Designing a nanobody against ribosomal protein bS6

An arginine stood out on the target, small ribosomal subunit protein bS6 from Candidatus Levybacteria, placing a long, charged side chain beside a sheet of valines and leucines. Every structure and outcome described here was computed, so the effects on binding, however plausible, remain predictions.

The target sequence was: MRKYQLVVVLKPDLKKDQKDKLFTDVKKLMGNVSGDKLESLGEKKLSYPIKRERRGEFAVLAFEADNIAQDFNKRIGIKEEVLRHLLVRN

The starting nanobody was: QVQLVESGGGLVQAGGSLRLSCAASRRDAIILNMAWFRQAPGKEREFVAKIDLITRTTTYGDSVKGRFTISRDNAEYLVYLQMDSLKPEDTAVYYCAALVVEDPPDGLRAYIYWGQGTQVTVSS

In silico complex, binder last:
Amino acid sequence: MRKYQLVVVLKPDLKKDQKDKLFTDVKKLMGNVSGDKLESLGEKKLSYPIKRERRGEFAVLAFEADNIAQDFNKRIGIKEEVLRHLLVRN
Amino acid sequence: QVQLVESGGGLVQAGGSLRLSCAASRRDAIILNMAWFRQAPGKEREFVAKIDLITRTTTYGDSVKGRFTISRDNAEYLVYLQMDSLKPEDTAVYYCAALVVEDPPDGLRAYIYWGQGTQVTVSS
Repeated sequence: MRKYQLVVVLKPDLKKDQKDKLFTDVKKLMGNVSGDKLESLGEKKLSYPIKRERRGEFAVLAFEADNIAQDFNKRIGIKEEVLRHLLVRN
Repeated sequence: QVQLVESGGGLVQAGGSLRLSCAASRRDAIILNMAWFRQAPGKEREFVAKIDLITRTTTYGDSVKGRFTISRDNAEYLVYLQMDSLKPEDTAVYYCAALVVEDPPDGLRAYIYWGQGTQVTVSS
């Protein structure tokens, strides 16, 4: 198992249930992950507008996996709630 | 951009202790982990310790495990390296490093930032 961190920039003003569903979907897109921990870093101004948003909520999902689905980056990029993402391997 | 400032280096007798500190210059930066590396003259840079700032987990190099402890301040991007039971072999320049996520126009990117280093000298 390898350790990963997924950094996301989310649309502002998402409600808790919207975020819960989003991260359930995101984990399904990754495949088989374990030991996940989500931390919100709060809302911040964006350096450039993304999907007409000038603010976004930054969050990091830490988790473990043997591998990540090859199409993960493409499929998470389609999610309306996700303005940006970056997958980092520890 | 992020600047890392180390402090706490110096001269100490073998068996003694030192505590190094590393502070990040920007509190709005997204830092995923912070780490210590060291480099002795004529040797390659060696991993010493790392702390994951999300999970709070720590990792140590084999040569320092059990003697060194990495920790963080709760409210700040301030990380400590407590070095106990120091040996002459620990003599090196100690560098702080941070894995930082930035948001440039073309998307999120991760960068490694390095401090200037602080000298630790352990006399026999």

Numbering ran sequentially along each chain, without an antibody scheme. The binder's CDR3 met that arginine, Arg84, through Asp103, Pro104 and Pro105, while Val101 and Leu108 covered the neighbouring sheet. CDR1 added nonpolar contacts through Ile30 and Leu32, and CDR2 engaged through Asp52 and Ile54. Each mutant was compared with the parent sequence, meaning the best design up to that point.

D52T/T57M/L108T ranked worse than the start. Binder Leu108 had rested against target Val7, Val9, Arg84, His85 and Leu86, whereas the shorter threonine reached only Leu86. In CDR2, Thr52 gave up the aspartate's hydrogen bonds to target Gln5 and Asn90. New contacts, including Met57 against target Lys3, apparently did not compensate.

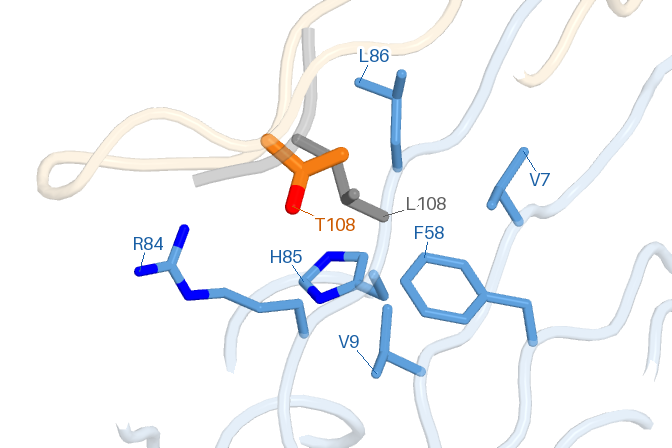
L108T is shown with the old side chain gray, the new one orange, and target residues including Val7, Val9 and Leu86 blue. In every panel, a dashed line is a polar contact in that particular model; the text goes by what most predictions agree on, which may be fewer bonds.

With L99N/G107N, predicted binding was essentially unchanged, and the parent sequence stayed. These CDR3 positions only grazed the target before and after, 99 near target Val88 and 107 near Arg84, which probably explained their tolerance of a polar amide.

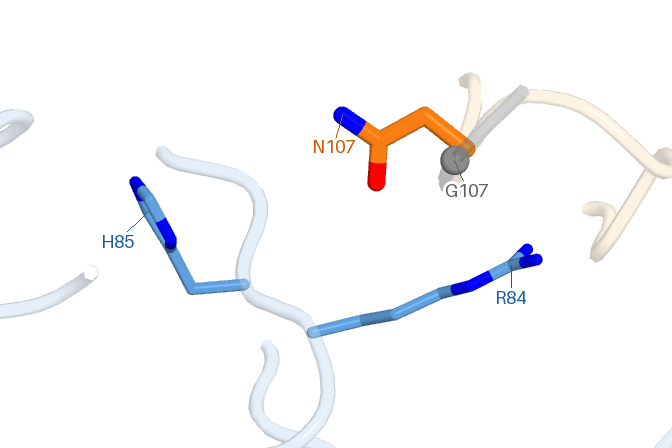
G107N is shown with target Arg84 and His85.

D103E/P104L outperformed the parent sequence in silico by a wide margin and replaced it. Binder Asp103 had formed a salt bridge with target Arg84 and a backbone hydrogen bond to Ser47. Glutamate, one methylene longer, instead hydrogen-bonded to both side chain and backbone of Ser47 and lay against target Phe58. Leu104 lost the proline's backbone bond to Arg84 and merely brushed target Tyr48. The contacts suggested that glutamate's reach mattered, although removing a proline could also have relaxed the loop.

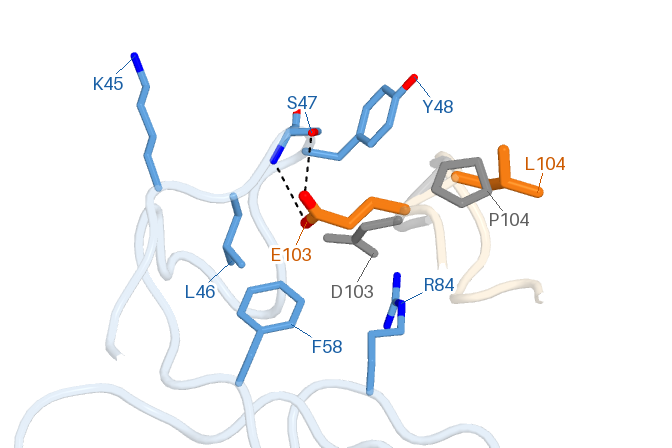
D103E/P104L is shown with target Ser47, Tyr48, Phe58 and Arg84.

D28N/L108M ranked about level and was not kept. Methionine, flexible and nonpolar, covered the same target residues as binder Leu108, making it a plausible substitute. In CDR1, Asn28 lost only a glancing contact with target Lys44.

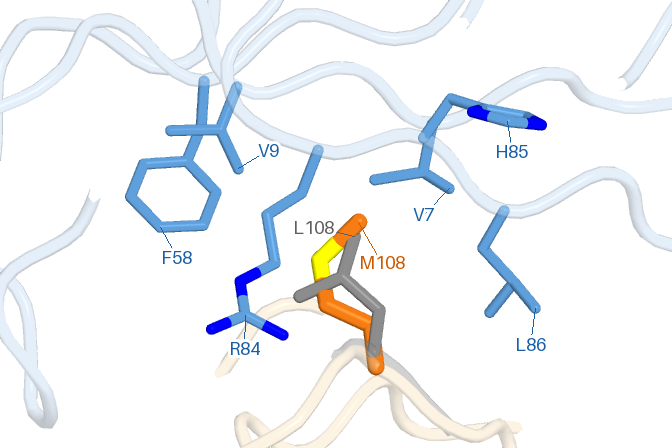
L108M is shown among target Val7, Val9, Arg84, His85 and Leu86.

L108Y/A110V made the modelled interface deteriorate sharply. The mutant could not be placed reliably, leaving no new contacts to interpret. Binder Ala110 had been peripheral, so one possibility was that tyrosine fitted poorly where Leu108 had met the sheet.

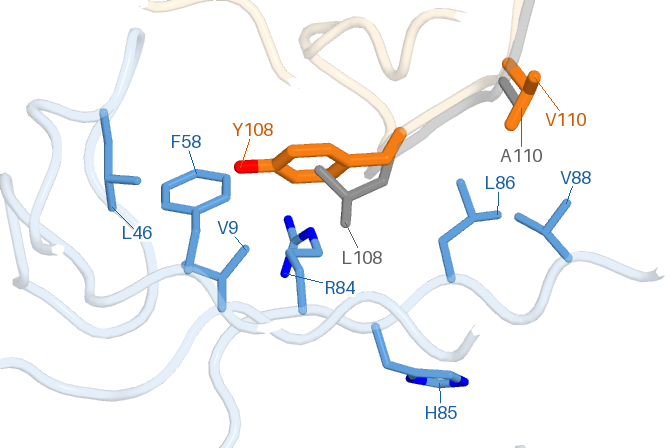
L108Y/A110V is shown with target Val9, Phe58, Leu86 and Val88.

For D28N/L53F/G107T, predicted binding was improved, and this mutant became the parent sequence. Neither Asn28 nor Phe53 in CDR2 held a steady target contact, and Thr107 only skimmed target Arg84. Elsewhere, binder Arg56 gained a salt bridge to target Glu39 and binder Asp106 a backbone hydrogen bond to Arg84, while CDR1 lost contacts with target Gln5 and Asn90. The benefit seemed indirect and could not be assigned to any one replacement.

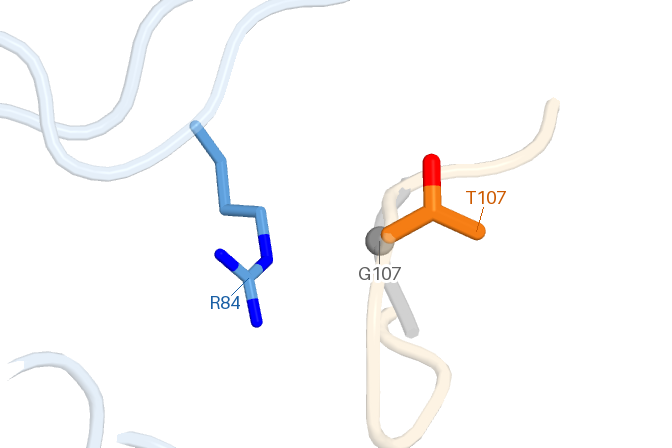
G107T is shown beside target Arg84.

L32F/P105I/D106E ranked far worse and yielded no dependable pose. Binder Leu32 had nestled among target Val7, Val60 and Val88, and binder Pro105 had leaned on target Tyr48. A bulky ring might have crowded the valines, or losing proline might have loosened the backbone that positions 105 and 106 presented to target Arg84.

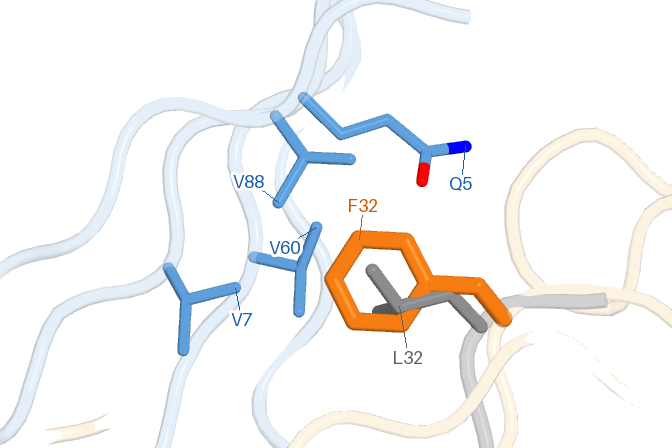
L32F is shown with target Gln5, Val7, Val60 and Val88.

I54V/E103D/P105S greatly reduced predicted binding. The small, polar Ser105 lost the proline's packing against target Tyr48 and its backbone bond to Arg84. Asp103 still bonded to target Ser47 but no longer reached Leu46. In CDR2, Val54 lost the backbone bond to target Lys37, and the salt bridge from binder Arg56 disappeared, so either loop could have been responsible.

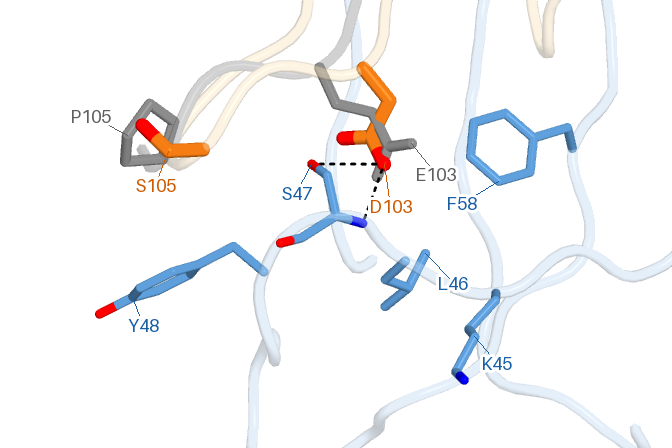
E103D/P105S is shown with target Leu46, Ser47, Tyr48 and Phe58.

R56M/D106I/R109I underperformed heavily in silico. Uncharged Met56 could not keep the salt bridge to target Glu39. Ile106 preserved the backbone bond to target Arg84, and position 109 stayed marginal near target Leu86. The lost charge pair was the most visible explanation, though nonpolar groups at the CDR3 fringe might also have been costly.

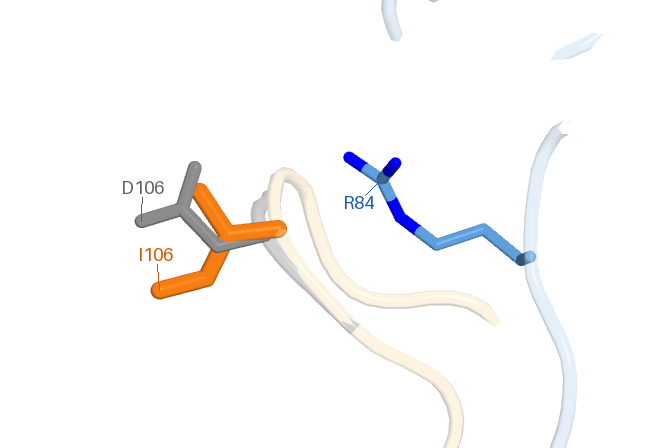
D106I is shown beside target Arg84.

With D52K/L104M/L108Y, the modelled interface deteriorated severely. Lys52 gave up the hydrogen bond to target Gln5 and brought a positive charge near target Lys3, a likely repulsion. Tyr108 reached target Phe58 but left Val7 and His85, while binder Val101 and Glu103 also lost packing, as though the ring had displaced them. Met104 remained peripheral.

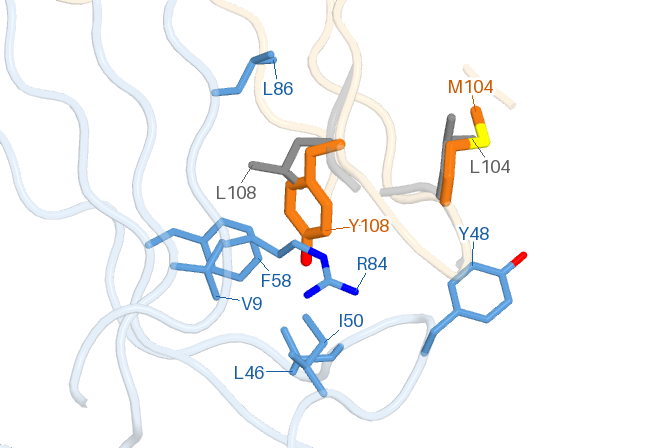
L104M/L108Y is shown with target Val9, Tyr48, Phe58, Arg84 and Leu86.

I30V/L32W/E103Y ranked far worse, with no trustworthy placement to explain why. In the parent sequence, binder Ile30 and Glu103 had both touched target Phe58. Shortening the first might have cost packing, while large aromatics at 32 and 103 plausibly overfilled sites that had suited slimmer side chains.

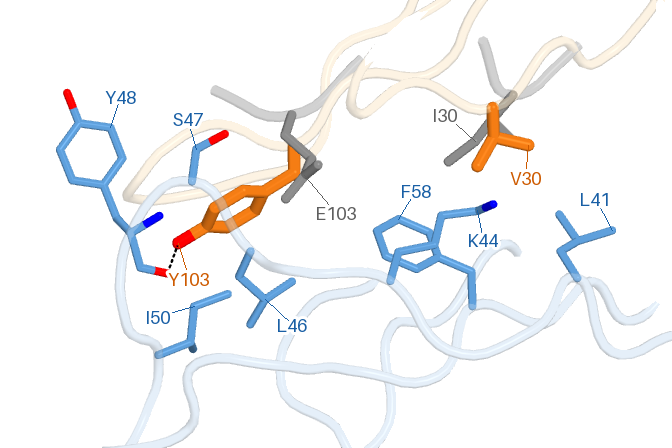
I30V/E103Y is shown with target Leu41, Leu46, Ser47 and Phe58.

For I54V/E103D, predicted binding was again greatly reduced, this time with binder Pro105 intact. Val54 kept its contacts with target Lys37 and Val60 and added Ala62. Asp103 recovered the salt bridge to target Arg84 but lost packing against Leu46 and Ser47. Glutamate's fit along that target loop therefore seemed more valuable than the charge pair, although a cost from valine could not be excluded.

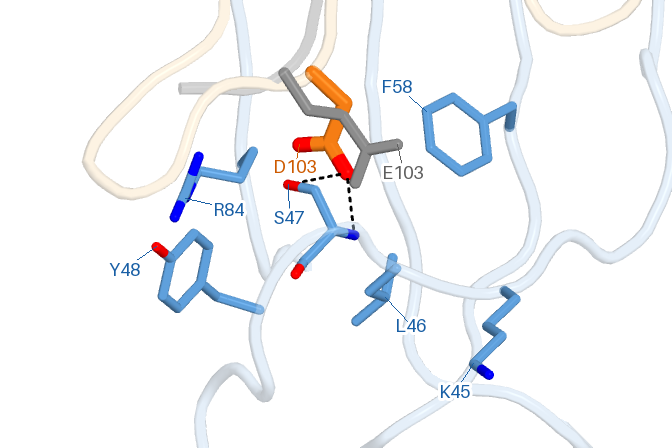
E103D is shown with target Leu46, Ser47, Phe58 and Arg84.

I54N/L104A underperformed in silico. Asn54 made a new hydrogen bond to target Glu39, but binder Arg56 lost its salt bridge to that residue, and binder Asp52 let go of target Gln5. Ala104 made only faint contact. The added polar bond appeared to be a poor trade for the existing CDR2 network.

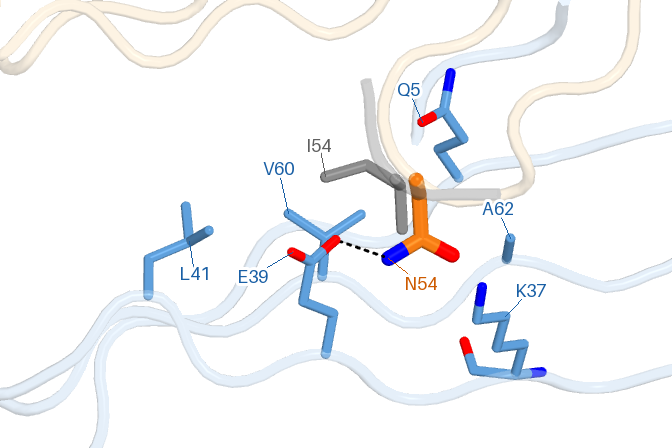
I54N is shown with target Lys37, Glu39, Val60 and Ala62.

V101M/L104G caused a steep deterioration of the modelled interface. Met101 touched target Val7 and Leu86 as valine had, and Gly104 stayed marginal, so the local contacts explained little. Binder Leu32, however, lost target Val60 and Val88. The longer methionine might have nudged CDR1 aside, or glycine might have made CDR3 too flexible.

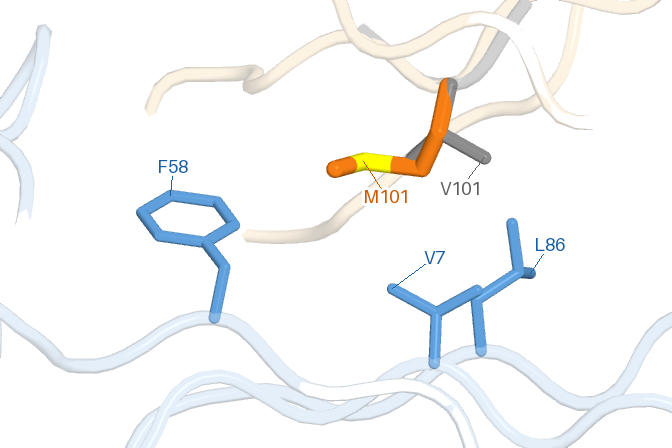
V101M is shown with target Val7, Phe58 and Leu86.

T107D/L108G ranked far worse than the parent sequence. Lacking a side chain, Gly108 retained only a trace of contact with target Leu86, and Asp107 found no steady partner. Binder Glu103 also lost its hold on target Leu46 and Ser47, suggesting that the disturbance had spread along CDR3.

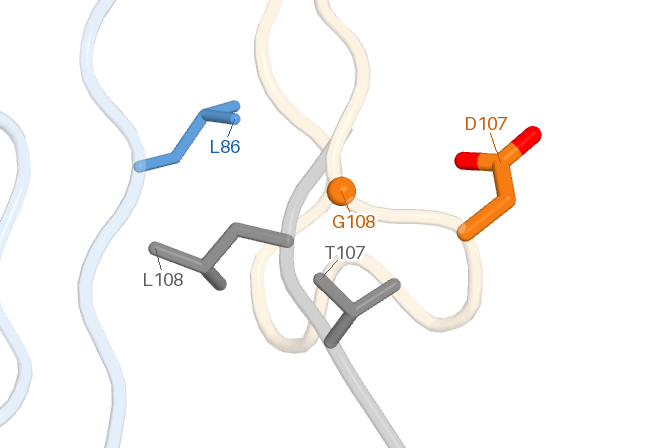
T107D/L108G is shown near target Leu86, with the old binder laid onto the new pose.

After N33I/I54N/V101T, predicted binding was much reduced. Ile33 in CDR1 settled against target Asn90, but the more polar Thr101 lost target Leu86, and Asn54 lost the backbone bond to target Lys37. As in the earlier Asn54 mutant, the links to target Gln5 and Glu39 vanished, hinting that isoleucine helped position CDR2.

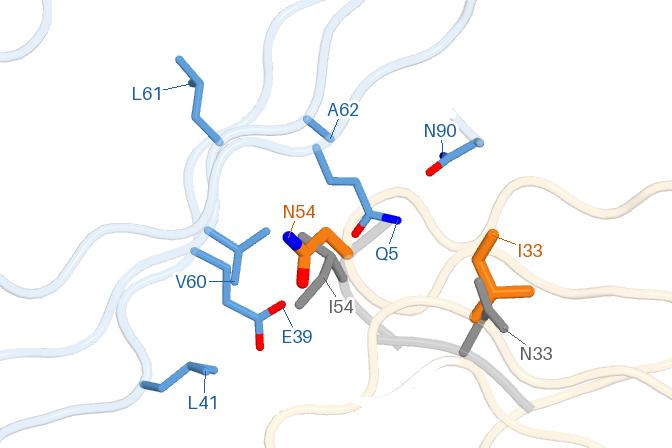
N33I/I54N is shown with target Gln5, Glu39, Val60 and Asn90.

E103R/D106L strongly underperformed in silico, and no reliable complex emerged. Arginine reversed the charge and extended the side chain that had fitted against target Ser47. Removing both acids might also have made CDR3 less suited to the surroundings of target Arg84, though that remained conjecture.

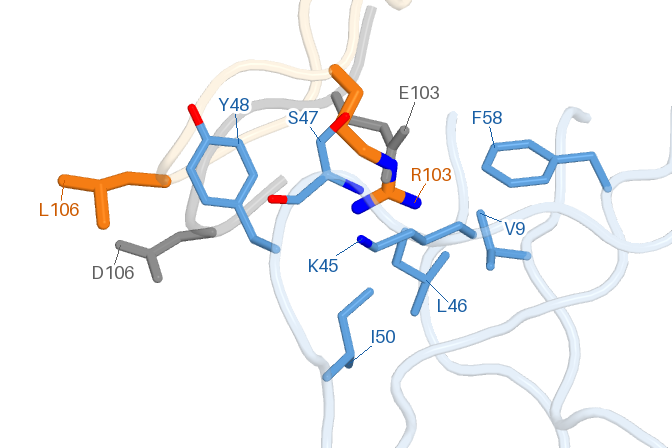
E103R/D106L is shown near target Leu46, Ser47 and Phe58, with the mutant laid onto the earlier design's pose.

With I54V/R56G/L108H, the modelled interface deteriorated greatly. Gly56 abandoned the salt bridge to target Glu39, and the polar ring of His108 kept only target Arg84, leaving the nonpolar patch. Val54 retained the earlier contacts, so the other two replacements offered the likelier explanation.

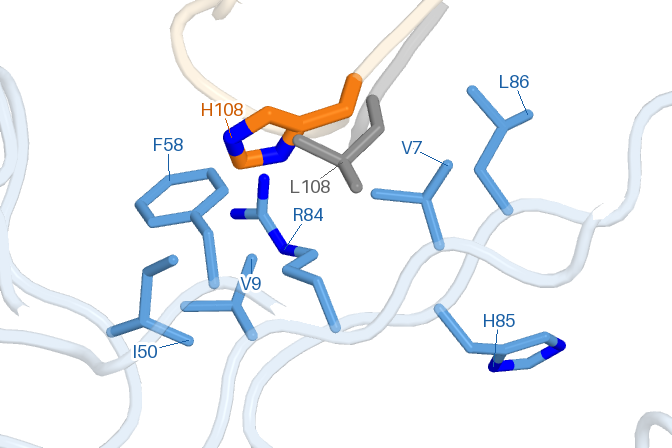
L108H is shown with target Val7, Val9, Arg84 and Leu86.

L32N/V101I ranked worse. Asn32 exchanged the leucine's packing against target Val7, Val60 and Val88 for a hydrogen bond to Gln5, and binder Ile54 lost its bond to target Lys37. Ile101 kept the valine's partners. An amide was probably a poor cover for so nonpolar a surface.

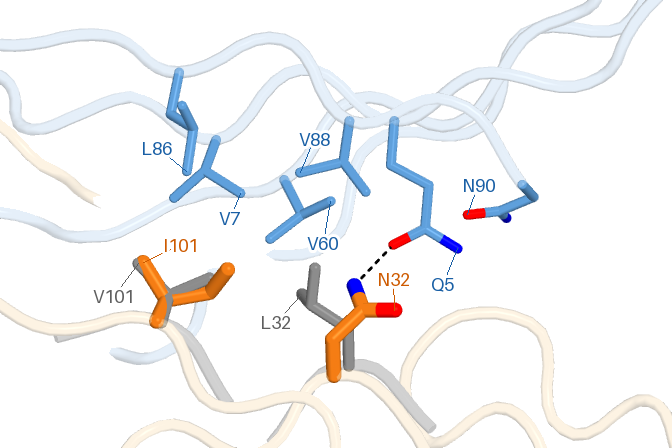
L32N/V101I is shown with target Gln5, Val7, Val60, Leu86 and Val88.

The best design overall carried D28N/L53F/D103E/P104L/G107T. It ranked far better than the start, and its interface was predicted with confidence.

Its sequence was: QVQLVESGGGLVQAGGSLRLSCAASRRNAIILNMAWFRQAPGKEREFVAKIDFITRTTTYGDSVKGRFTISRDNAEYLVYLQMDSLKPEDTAVYYCAALVVEELPDTLRAYIYWGQGTQVTVSS

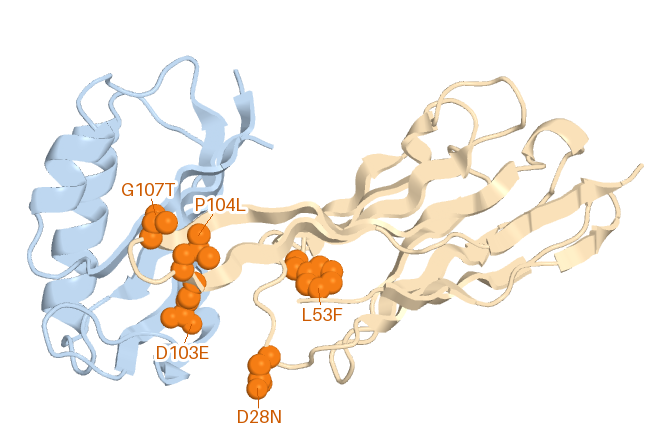
The final complex is shown with the target pale blue, the binder pale orange, and side chains that differ from the start as orange spheres.

The predictions favored aliphatic cover for the target's sheet: binder Leu108, or methionine, over Val7, Val9 and Leu86, binder Leu32 among Val7, Val60 and Val88, and a compact binder Val101 on Val7 and Leu86. Along the target's loop, they favored glutamate at binder position 103 against Leu46, Ser47 and nearby Phe58, and proline at 105 against Tyr48, with target Arg84 held by the CDR3 backbone. In CDR2, the preferred combination was Asp52, Ile54 and Arg56, facing target Gln5, Val60 and Glu39 respectively.

The changes to avoid, according to the predictions, were aromatic or polar side chains at binder positions 32 and 108, glycine at 108, shorter, bulkier or positive residues at 103, a positive charge near target Lys3, and loss of binder Arg56. Because replacements always came in groups, these preferences were inferred from patterns across mutants, and none was tested alone.